Mutating a nanobody against a bacterial tRNA deaminase

The target was tRNA(adenine(34)) deaminase from Oceanospirillaceae, and the binder was a nanobody. All structures and binding effects described here were computed rather than measured.

Target sequence: MDEYLSQGPASHCRDDIWARLCCQQALLALESGSYGVGAVIVDRSNELVCVAHNSVFSPGYQSGKHAEMEVLNILEQDFSHLKRHDLTLYVSLEPCLMCTGRILLSGIGQVRYLAKDKAGGFATHMHLLPPAWKNLASQLIVEHAKVDRFWSDLALTMVEEQSDQMRKKVVSAWQASVDERL

Starting design: QVQLQESGGGLVQAGGSLRLSCAASGRTSEIFLMGWFRQAPGKEREFVAAIYPVIDQTYDADSVKGRFAISRDNAKNTVYLQMNSLKPEDTAVYYCAATPRTARVTDPNKYDYWGQGTQVTVSS

Structure prediction before any mutation:
Amino acid sequence: MDEYLSQGPASHCRDDIWARLCCQQALLALESGSYGVGAVIVDRSNELVCVAHNSVFSPGYQSGKHAEMEVLNILEQDFSHLKRHDLTLYVSLEPCLMCTGRILLSGIGQVRYLAKDKAGGFATHMHLLPPAWKNLASQLIVEHAKVDRFWSDLALTMVEEQSDQMRKKVVSAWQASVDERL
Amino acid sequence: QVQLQESGGGLVQAGGSLRLSCAASGRTSEIFLMGWFRQAPGKEREFVAAIYPVIDQTYDADSVKGRFAISRDNAKNTVYLQMNSLKPEDTAVYYCAATPRTARVTDPNKYDYWGQGTQVTVSS
Repeated sequence: MDEYLSQGPASHCRDDIWARLCCQQALLALESGSYGVGAVIVDRSNELVCVAHNSVFSPGYQSGKHAEMEVLNILEQDFSHLKRHDLTLYVSLEPCLMCTGRILLSGIGQVRYLAKDKAGGFATHMHLLPPAWKNLASQLIVEHAKVDRFWSDLALTMVEEQSDQMRKKVVSAWQASVDERL
Repeated sequence: QVQLQESGGGLVQAGGSLRLSCAASGRTSEIFLMGWFRQAPGKEREFVAAIYPVIDQTYDADSVKGRFAISRDNAKNTVYLQMNSLKPEDTAVYYCAATPRTARVTDPNKYDYWGQGTQVTVSS
């Protein structure tokens, strides 16, 4: 597990320490059988607030348990005293449509992703939002994290190598639910 | 499973120093936050210090700020509590605790693993 993390360069880019934590969380998700995506929330003083990872299959199938959703749940449950707009969310993979919506409702000031998601990412497509959501989006800064390429490459590897297995697990979960209704 | 073993407790004169150690073993990948708590007879368990070892981010209770310092040796999966300028009111059983999650570091209910404790006695 930690062999990939130990190969990472010494911190030298602005966001490398947070990228390391995101990737650590992503590896924990993989080890538990879920998508390899991790998330980290950091405050205005550049200090850690909370971490989480994807747990869609840990246990069962829970479609909403993305890394961003889980870390925002922890923030809202245990750190409600913090000013949301001062916070930065780091995530190993560009947020999807669902998570982008949750982020916009959360009041987080910034999102920084390690790797773009060409197939499913939505956080770089805010112009496609309906008017009320675009108004929320005007309060959010979305950018690629400033990290060594090692972390971006690792983030992609953790998602791409298992994507077909995960798709099969989702389809199986859907078919079981449909069969129960019939 | 994670096991935590404290060491370094004992009897010390007021104004003296001690260093506590907490060695973690077992599934140490389940450790993200480590902390020290203490409990004097007849009192509630009290937060002392905590650390996120990977990033070396530390926290100290106000009652020990400036006197106690938490630190880590990640190669040994060990955290330390350096206790200086000890006072009789520091007399307690000191417990090491750990959790795989981020949490309010001062809340003992957020820690999943606990050591057996080590006695610190500060004499006048």

Residues are numbered sequentially along each chain, not by an antibody scheme. In the starting design, the binder's F32 in CDR1 and Y52, V54 and I55 in CDR2 covered a hydrophobic patch formed by target I17, W18, L21, L48 and V51. Binder Q57 and T102 hydrogen-bonded to the target backbone at L48 and V51, respectively. Further along CDR3, R104 hydrogen-bonded to target H81, and K110 formed a salt bridge with target D78. Each design was made from, and compared with, the best so far, called the baseline.

1. S29F enlarged a CDR1 serine that only grazed target M1 and L28. The mutation was predicted to worsen binding greatly. No reliable bound arrangement emerged, perhaps because the position had no room for an aromatic ring. The starting design remained the baseline.

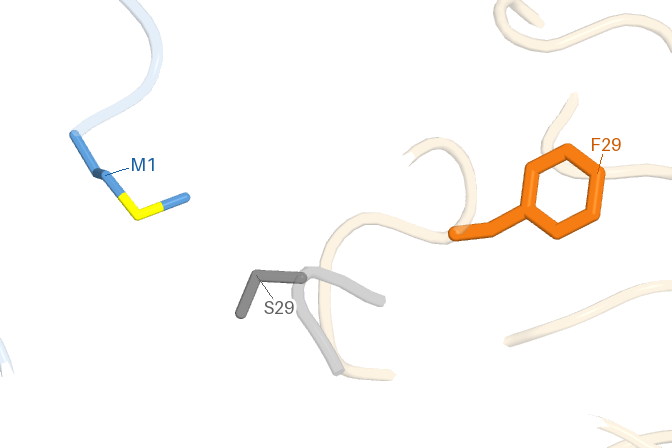
S29F laid onto the earlier pose near target M1, with the old side chain gray, the new one orange and the target residue blue. Here and below, any dashes link polar atoms that lie close in one sampled model; a bond that most other predictions lack is treated as absent in the text.

2. F32L+V54L+Y59M changed F32, which lay against target L21, L48 and V51, along with V54, which touched target L21, and Y59, which brushed target L48. With these mutations, the binder was predicted to bind more avidly, and this became the baseline. L54 now spanned R20, L21 and Q24 on a target helix, while L32 made only light contact and M59 nothing lasting. Binder I55, Q57 and T102 each lost some packing. Leucine's longer reach at 54 may have outweighed those losses, but no mutation was tested alone.

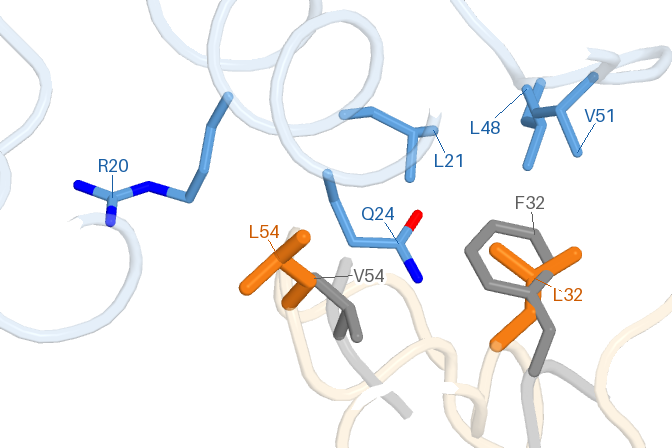
F32L and V54L beside target R20, L21, Q24, L48 and V51.

3. R27I+S29F+L54F replaced R27, which had no stable contact, S29, now hydrogen-bonded to target D2, and the helix-facing L54. This variant lost much of its predicted affinity. It had no dependable pose from which to read contacts. S29F could have accounted for that, leaving the other mutations' effects unknown.

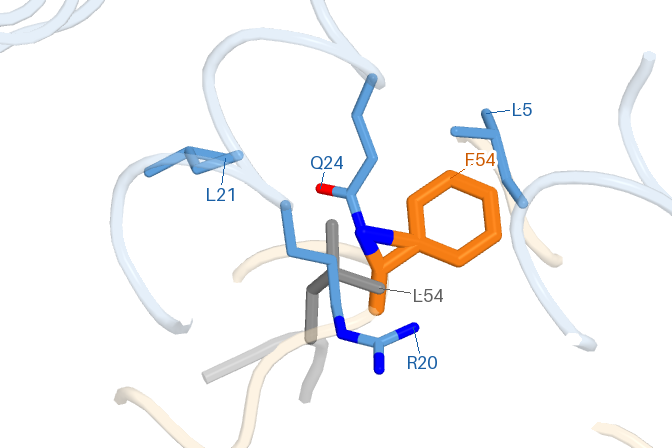
L54F beside target L5, R20, L21 and Q24.

4. S29T+L54M altered the serine bonded to target D2 and the leucine lying on target R20, L21 and Q24. The pair left modelled binding about the same and was not kept. T29 and M54 preserved those contacts, T29 added a backbone hydrogen bond to target Q24, and binder T102 regained packing against target V51. Similar side chains apparently did similar jobs, though the added contacts brought no evident benefit.

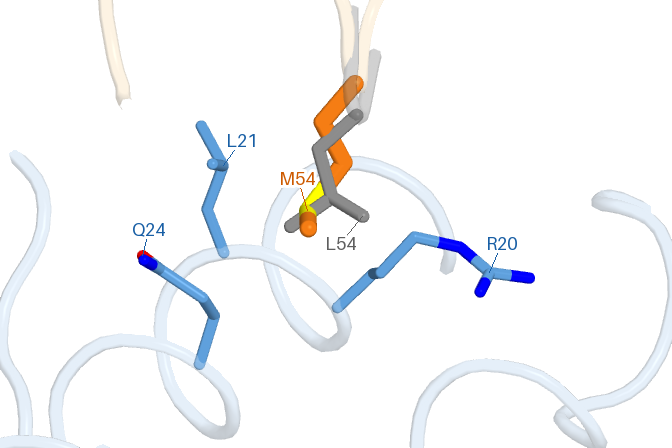
L54M beside target R20, L21 and Q24.

5. S29F+T102S changed the same serine together with T102 in CDR3, which rested on target C50 and hydrogen-bonded to the backbone of target V51. With this pair, the binder was expected to bind far less avidly. No convincing complex formed in the model. Suspicion fell on phenylalanine at 29, since it had done the same alone.

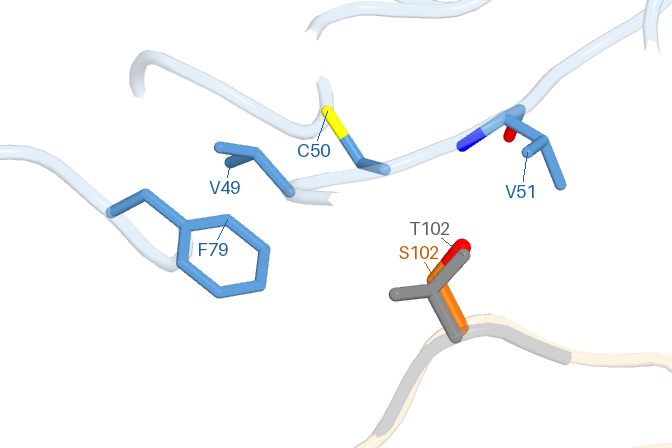
T102S laid onto the earlier pose near target V49, C50, V51 and F79.

6. I55Y replaced a CDR2 isoleucine nestled among target I17, W18 and L21. The variant suffered a large loss of predicted affinity and could not be placed reliably. This single mutation suggested that the hydrophobic patch suited a compact aliphatic side chain better than a long ring with a polar tip.

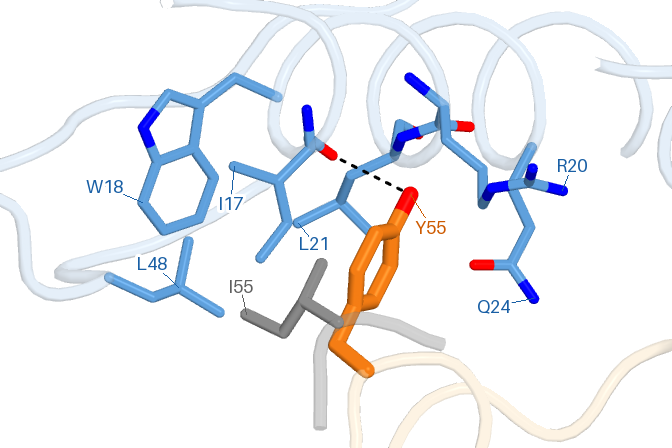
I55Y beside target I17, W18, R20, L21, Q24 and L48.

7. L32F+T102E restored phenylalanine where L32 lightly touched target L21 and V51, and replaced the threonine beside target C50 and V51. Together they sharply worsened computed binding, and the pose was uncertain. Because F32 had been accommodated in the starting design, the likelier cause was a long, charged glutamate against the target strand, although this was not isolated.

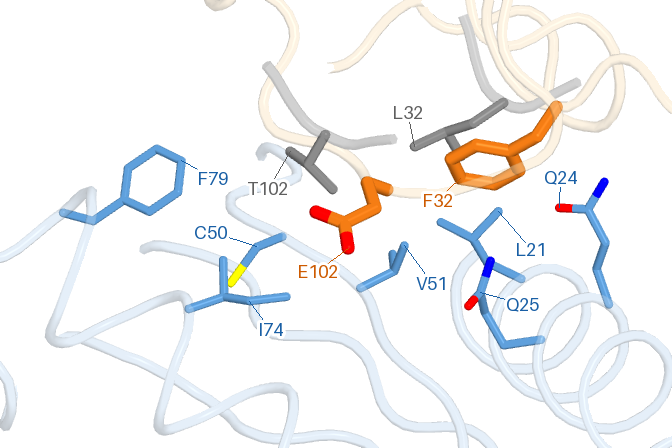
L32F and T102E beside target L21, Q24, Q25, C50, V51, I74 and F79.

8. L32N+T102S revisited the leucine near target L21 and V51 and the threonine bonded to the target strand. With these mutations, the binder was predicted to bind much less avidly. No trustworthy pose was found. Asparagine's polar amide may have been a poor match for hydrophobic neighbors, but this design alone could not separate the mutations.

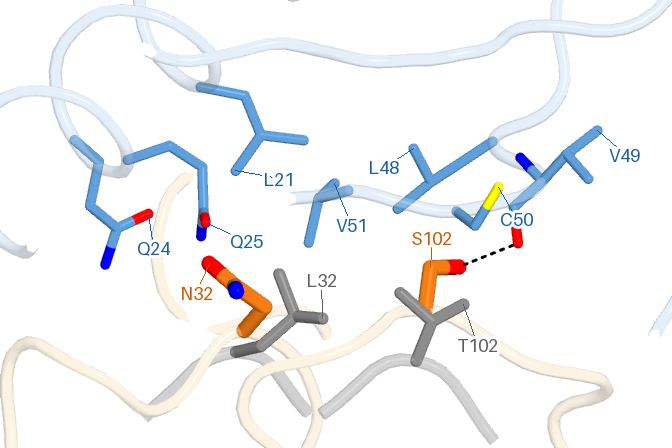
L32N and T102S beside target L21, Q24, Q25, L48, V49, C50 and V51.

9. T102S alone removed a methyl group from the residue touching target C50 and the V51 backbone. The variant gained predicted affinity and became the baseline. S102 kept both contacts, while binder L32 settled against target V51 and binder I55 regained target L48. The smaller side chain may have let the loops seat more closely. This pointed to S29F and L32N as the damaging mutations in designs 5 and 8.

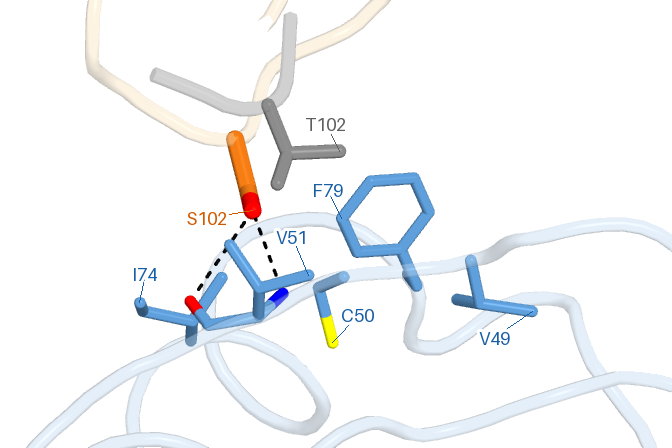
T102S beside target V49, C50, V51, I74 and F79.

10. M59H+T106G changed a CDR2 residue and a CDR3 residue, neither in lasting contact with the target. The pair improved modelled binding and was carried into the baseline. H59 only brushed target E47, and G106 made no stable contact, so the contacts did not explain the gain.

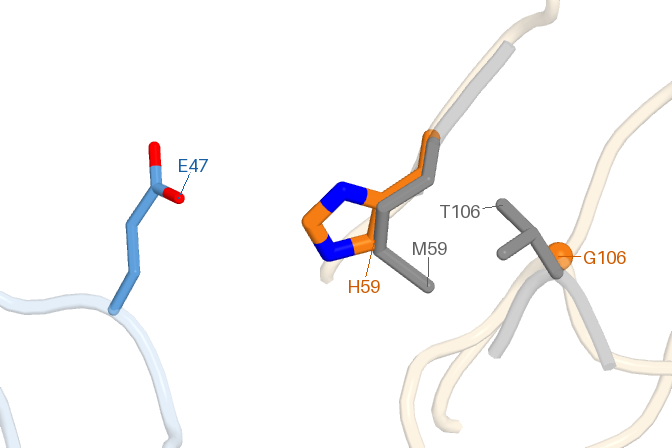
M59H and T106G, shown with target E47.

11. S29D+E30R replaced S29, which now touched target D2 and made a backbone hydrogen bond to target Q24, and E30, which grazed target L28. With both, the binder was expected to bind much as before, and the baseline stood. R30 lay against target L28 and formed a salt bridge with target E31, while binder Q57 regained packing on target L48. D29 kept the backbone bond but brought negative charge near target D2 and E31. Attraction and repulsion may have cancelled, or both may have mattered little.

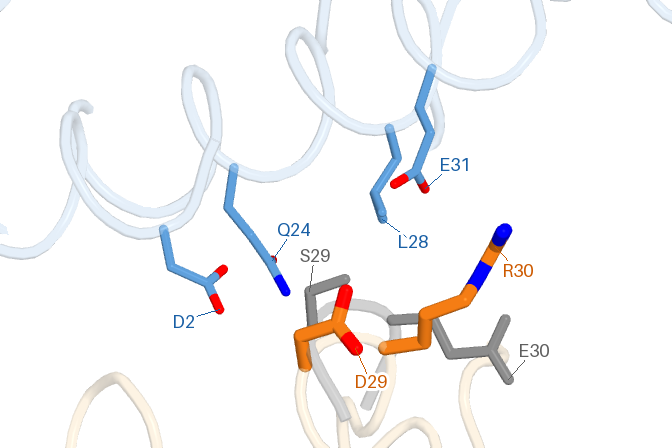
S29D and E30R beside target D2, Q24, L28 and E31.

12. E30F+Q57Y put aromatic rings in place of E30, near target L28, and Q57, which lay on target E47 and hydrogen-bonded to the L48 backbone. This variant lost a great deal of predicted affinity. F30 touched target L28 and E31, while Y57 met target W18 and hydrogen-bonded to target E47 and the N46 backbone. However, the bond to target L48 disappeared, binder L54 lost target L21, and binder I55 lost target W18 and L48. The new contacts seemed to come at the expense of central packing, though either mutation could have been responsible.

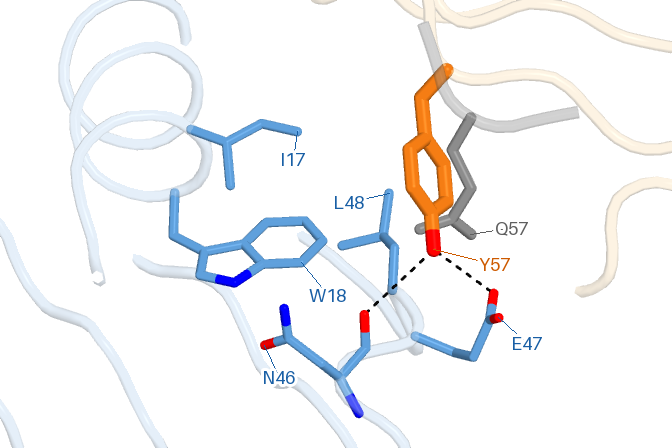
Q57Y beside target I17, W18, N46, E47 and L48.

13. E30R+P108A changed the glutamate skimming target L28 and a CDR3 proline with no persistent contact. The pair left computed binding essentially alone and was not adopted. R30 rested on target L28 without the salt bridge seen earlier, and A108 made no stable contact. Extra packing at this edge seemed to be worth little.

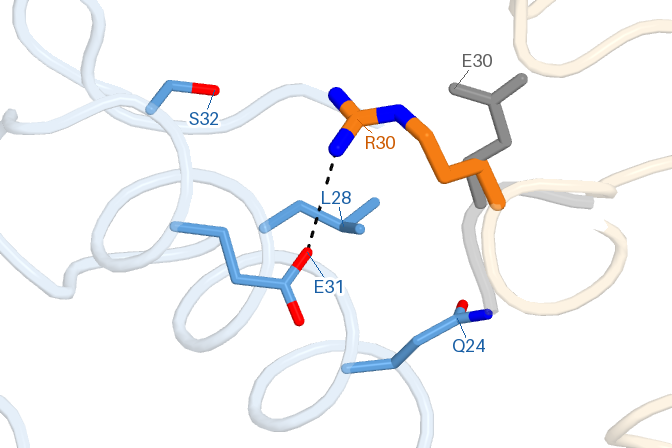
E30R beside target Q24, L28, E31 and S32.

14. S29D alone placed an acid where serine contacted target D2 and Q24. With it, the binder was predicted to bind about as before, so the baseline stayed. D29 retained the backbone bond to target Q24 despite the like charge of nearby target E31. Because this mutation was neutral alone, there had probably been little penalty for R30 to offset in design 11.

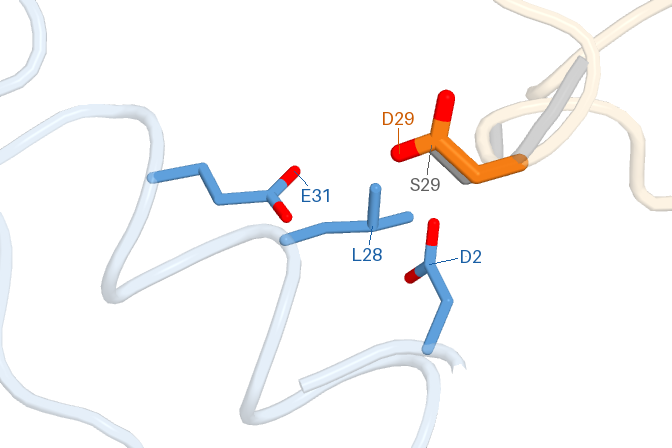
S29D beside target D2, L28 and E31.

15. R101K exchanged a CDR3 arginine that made no sustained contact with the target. The variant kept its predicted affinity and was not carried forward. K101 also found no partner, so a swap that preserved charge presumably changed little.

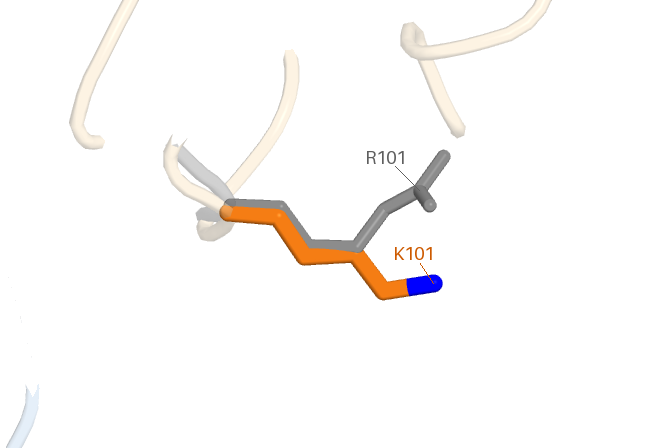
R101K, with no target residue close enough to be drawn.

16. R27V+R104D removed R27, by now in a salt bridge with target E31, and R104, which lay against target F79 and hydrogen-bonded to target H81. The pair worsened predicted binding and was dropped. Neither V27 nor D104 maintained contact. The shorter side chains probably could not replace arginine's reach or positive charge, although each mutation's share of the loss was unresolved.

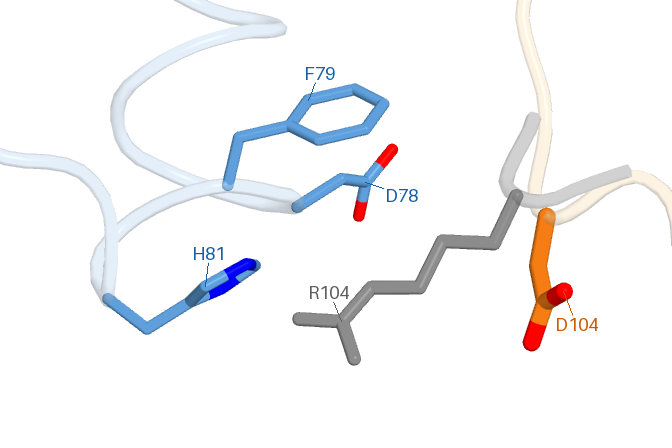
R104D beside target D78, F79 and H81.

The best overall was design 10, which carried F32L+V54L+Y59H+T102S+T106G relative to the start. It was predicted to bind far better than the starting design, with moderate confidence in its modelled interface.

Final design: QVQLQESGGGLVQAGGSLRLSCAASGRTSEILLMGWFRQAPGKEREFVAAIYPLIDQTHDADSVKGRFAISRDNAKNTVYLQMNSLKPEDTAVYYCAATPRSARVGDPNKYDYWGQGTQVTVSS

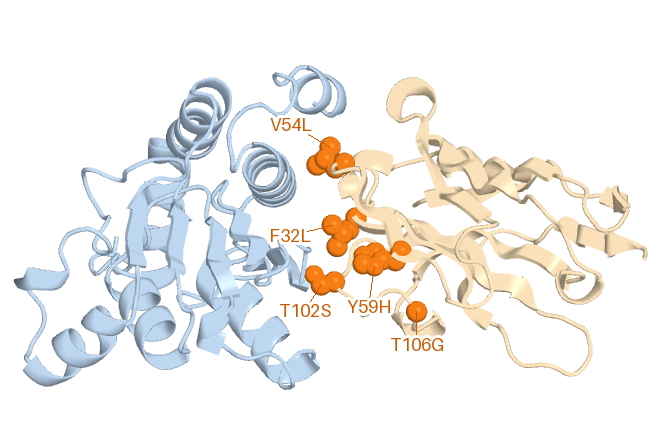
The whole final complex, with the target pale blue, the binder pale orange and side chains that differ from the start as orange spheres.

Against this target, the predictions favored aliphatic side chains over the hydrophobic patch: binder L54 on target R20, L21 and Q24, binder I55 on target I17, W18, L21 and L48, and binder L32 on target V51. Binder Y52, never varied, also covered target L48. Around this center, they favored hydrogen bonds to the target backbone, from Q57 to target L48 and from a small serine at 102 to target V51. T102S was the only improvement traced to a single mutation. At the edges, they favored keeping the arginines at 27 and 104, which reached target E31 and target F79 and H81, respectively. Binder H59 and G106 helped as a pair, for unclear reasons.

Binder position 29 accepted small polar or acidic residues, and 54 accepted methionine. The clearest things to avoid were phenylalanine at 29, tyrosine at 55 and asparagine at 32. The predictions also cautioned against glutamate at 102 and aromatic rings at 30 and 57, though these appeared only in combinations.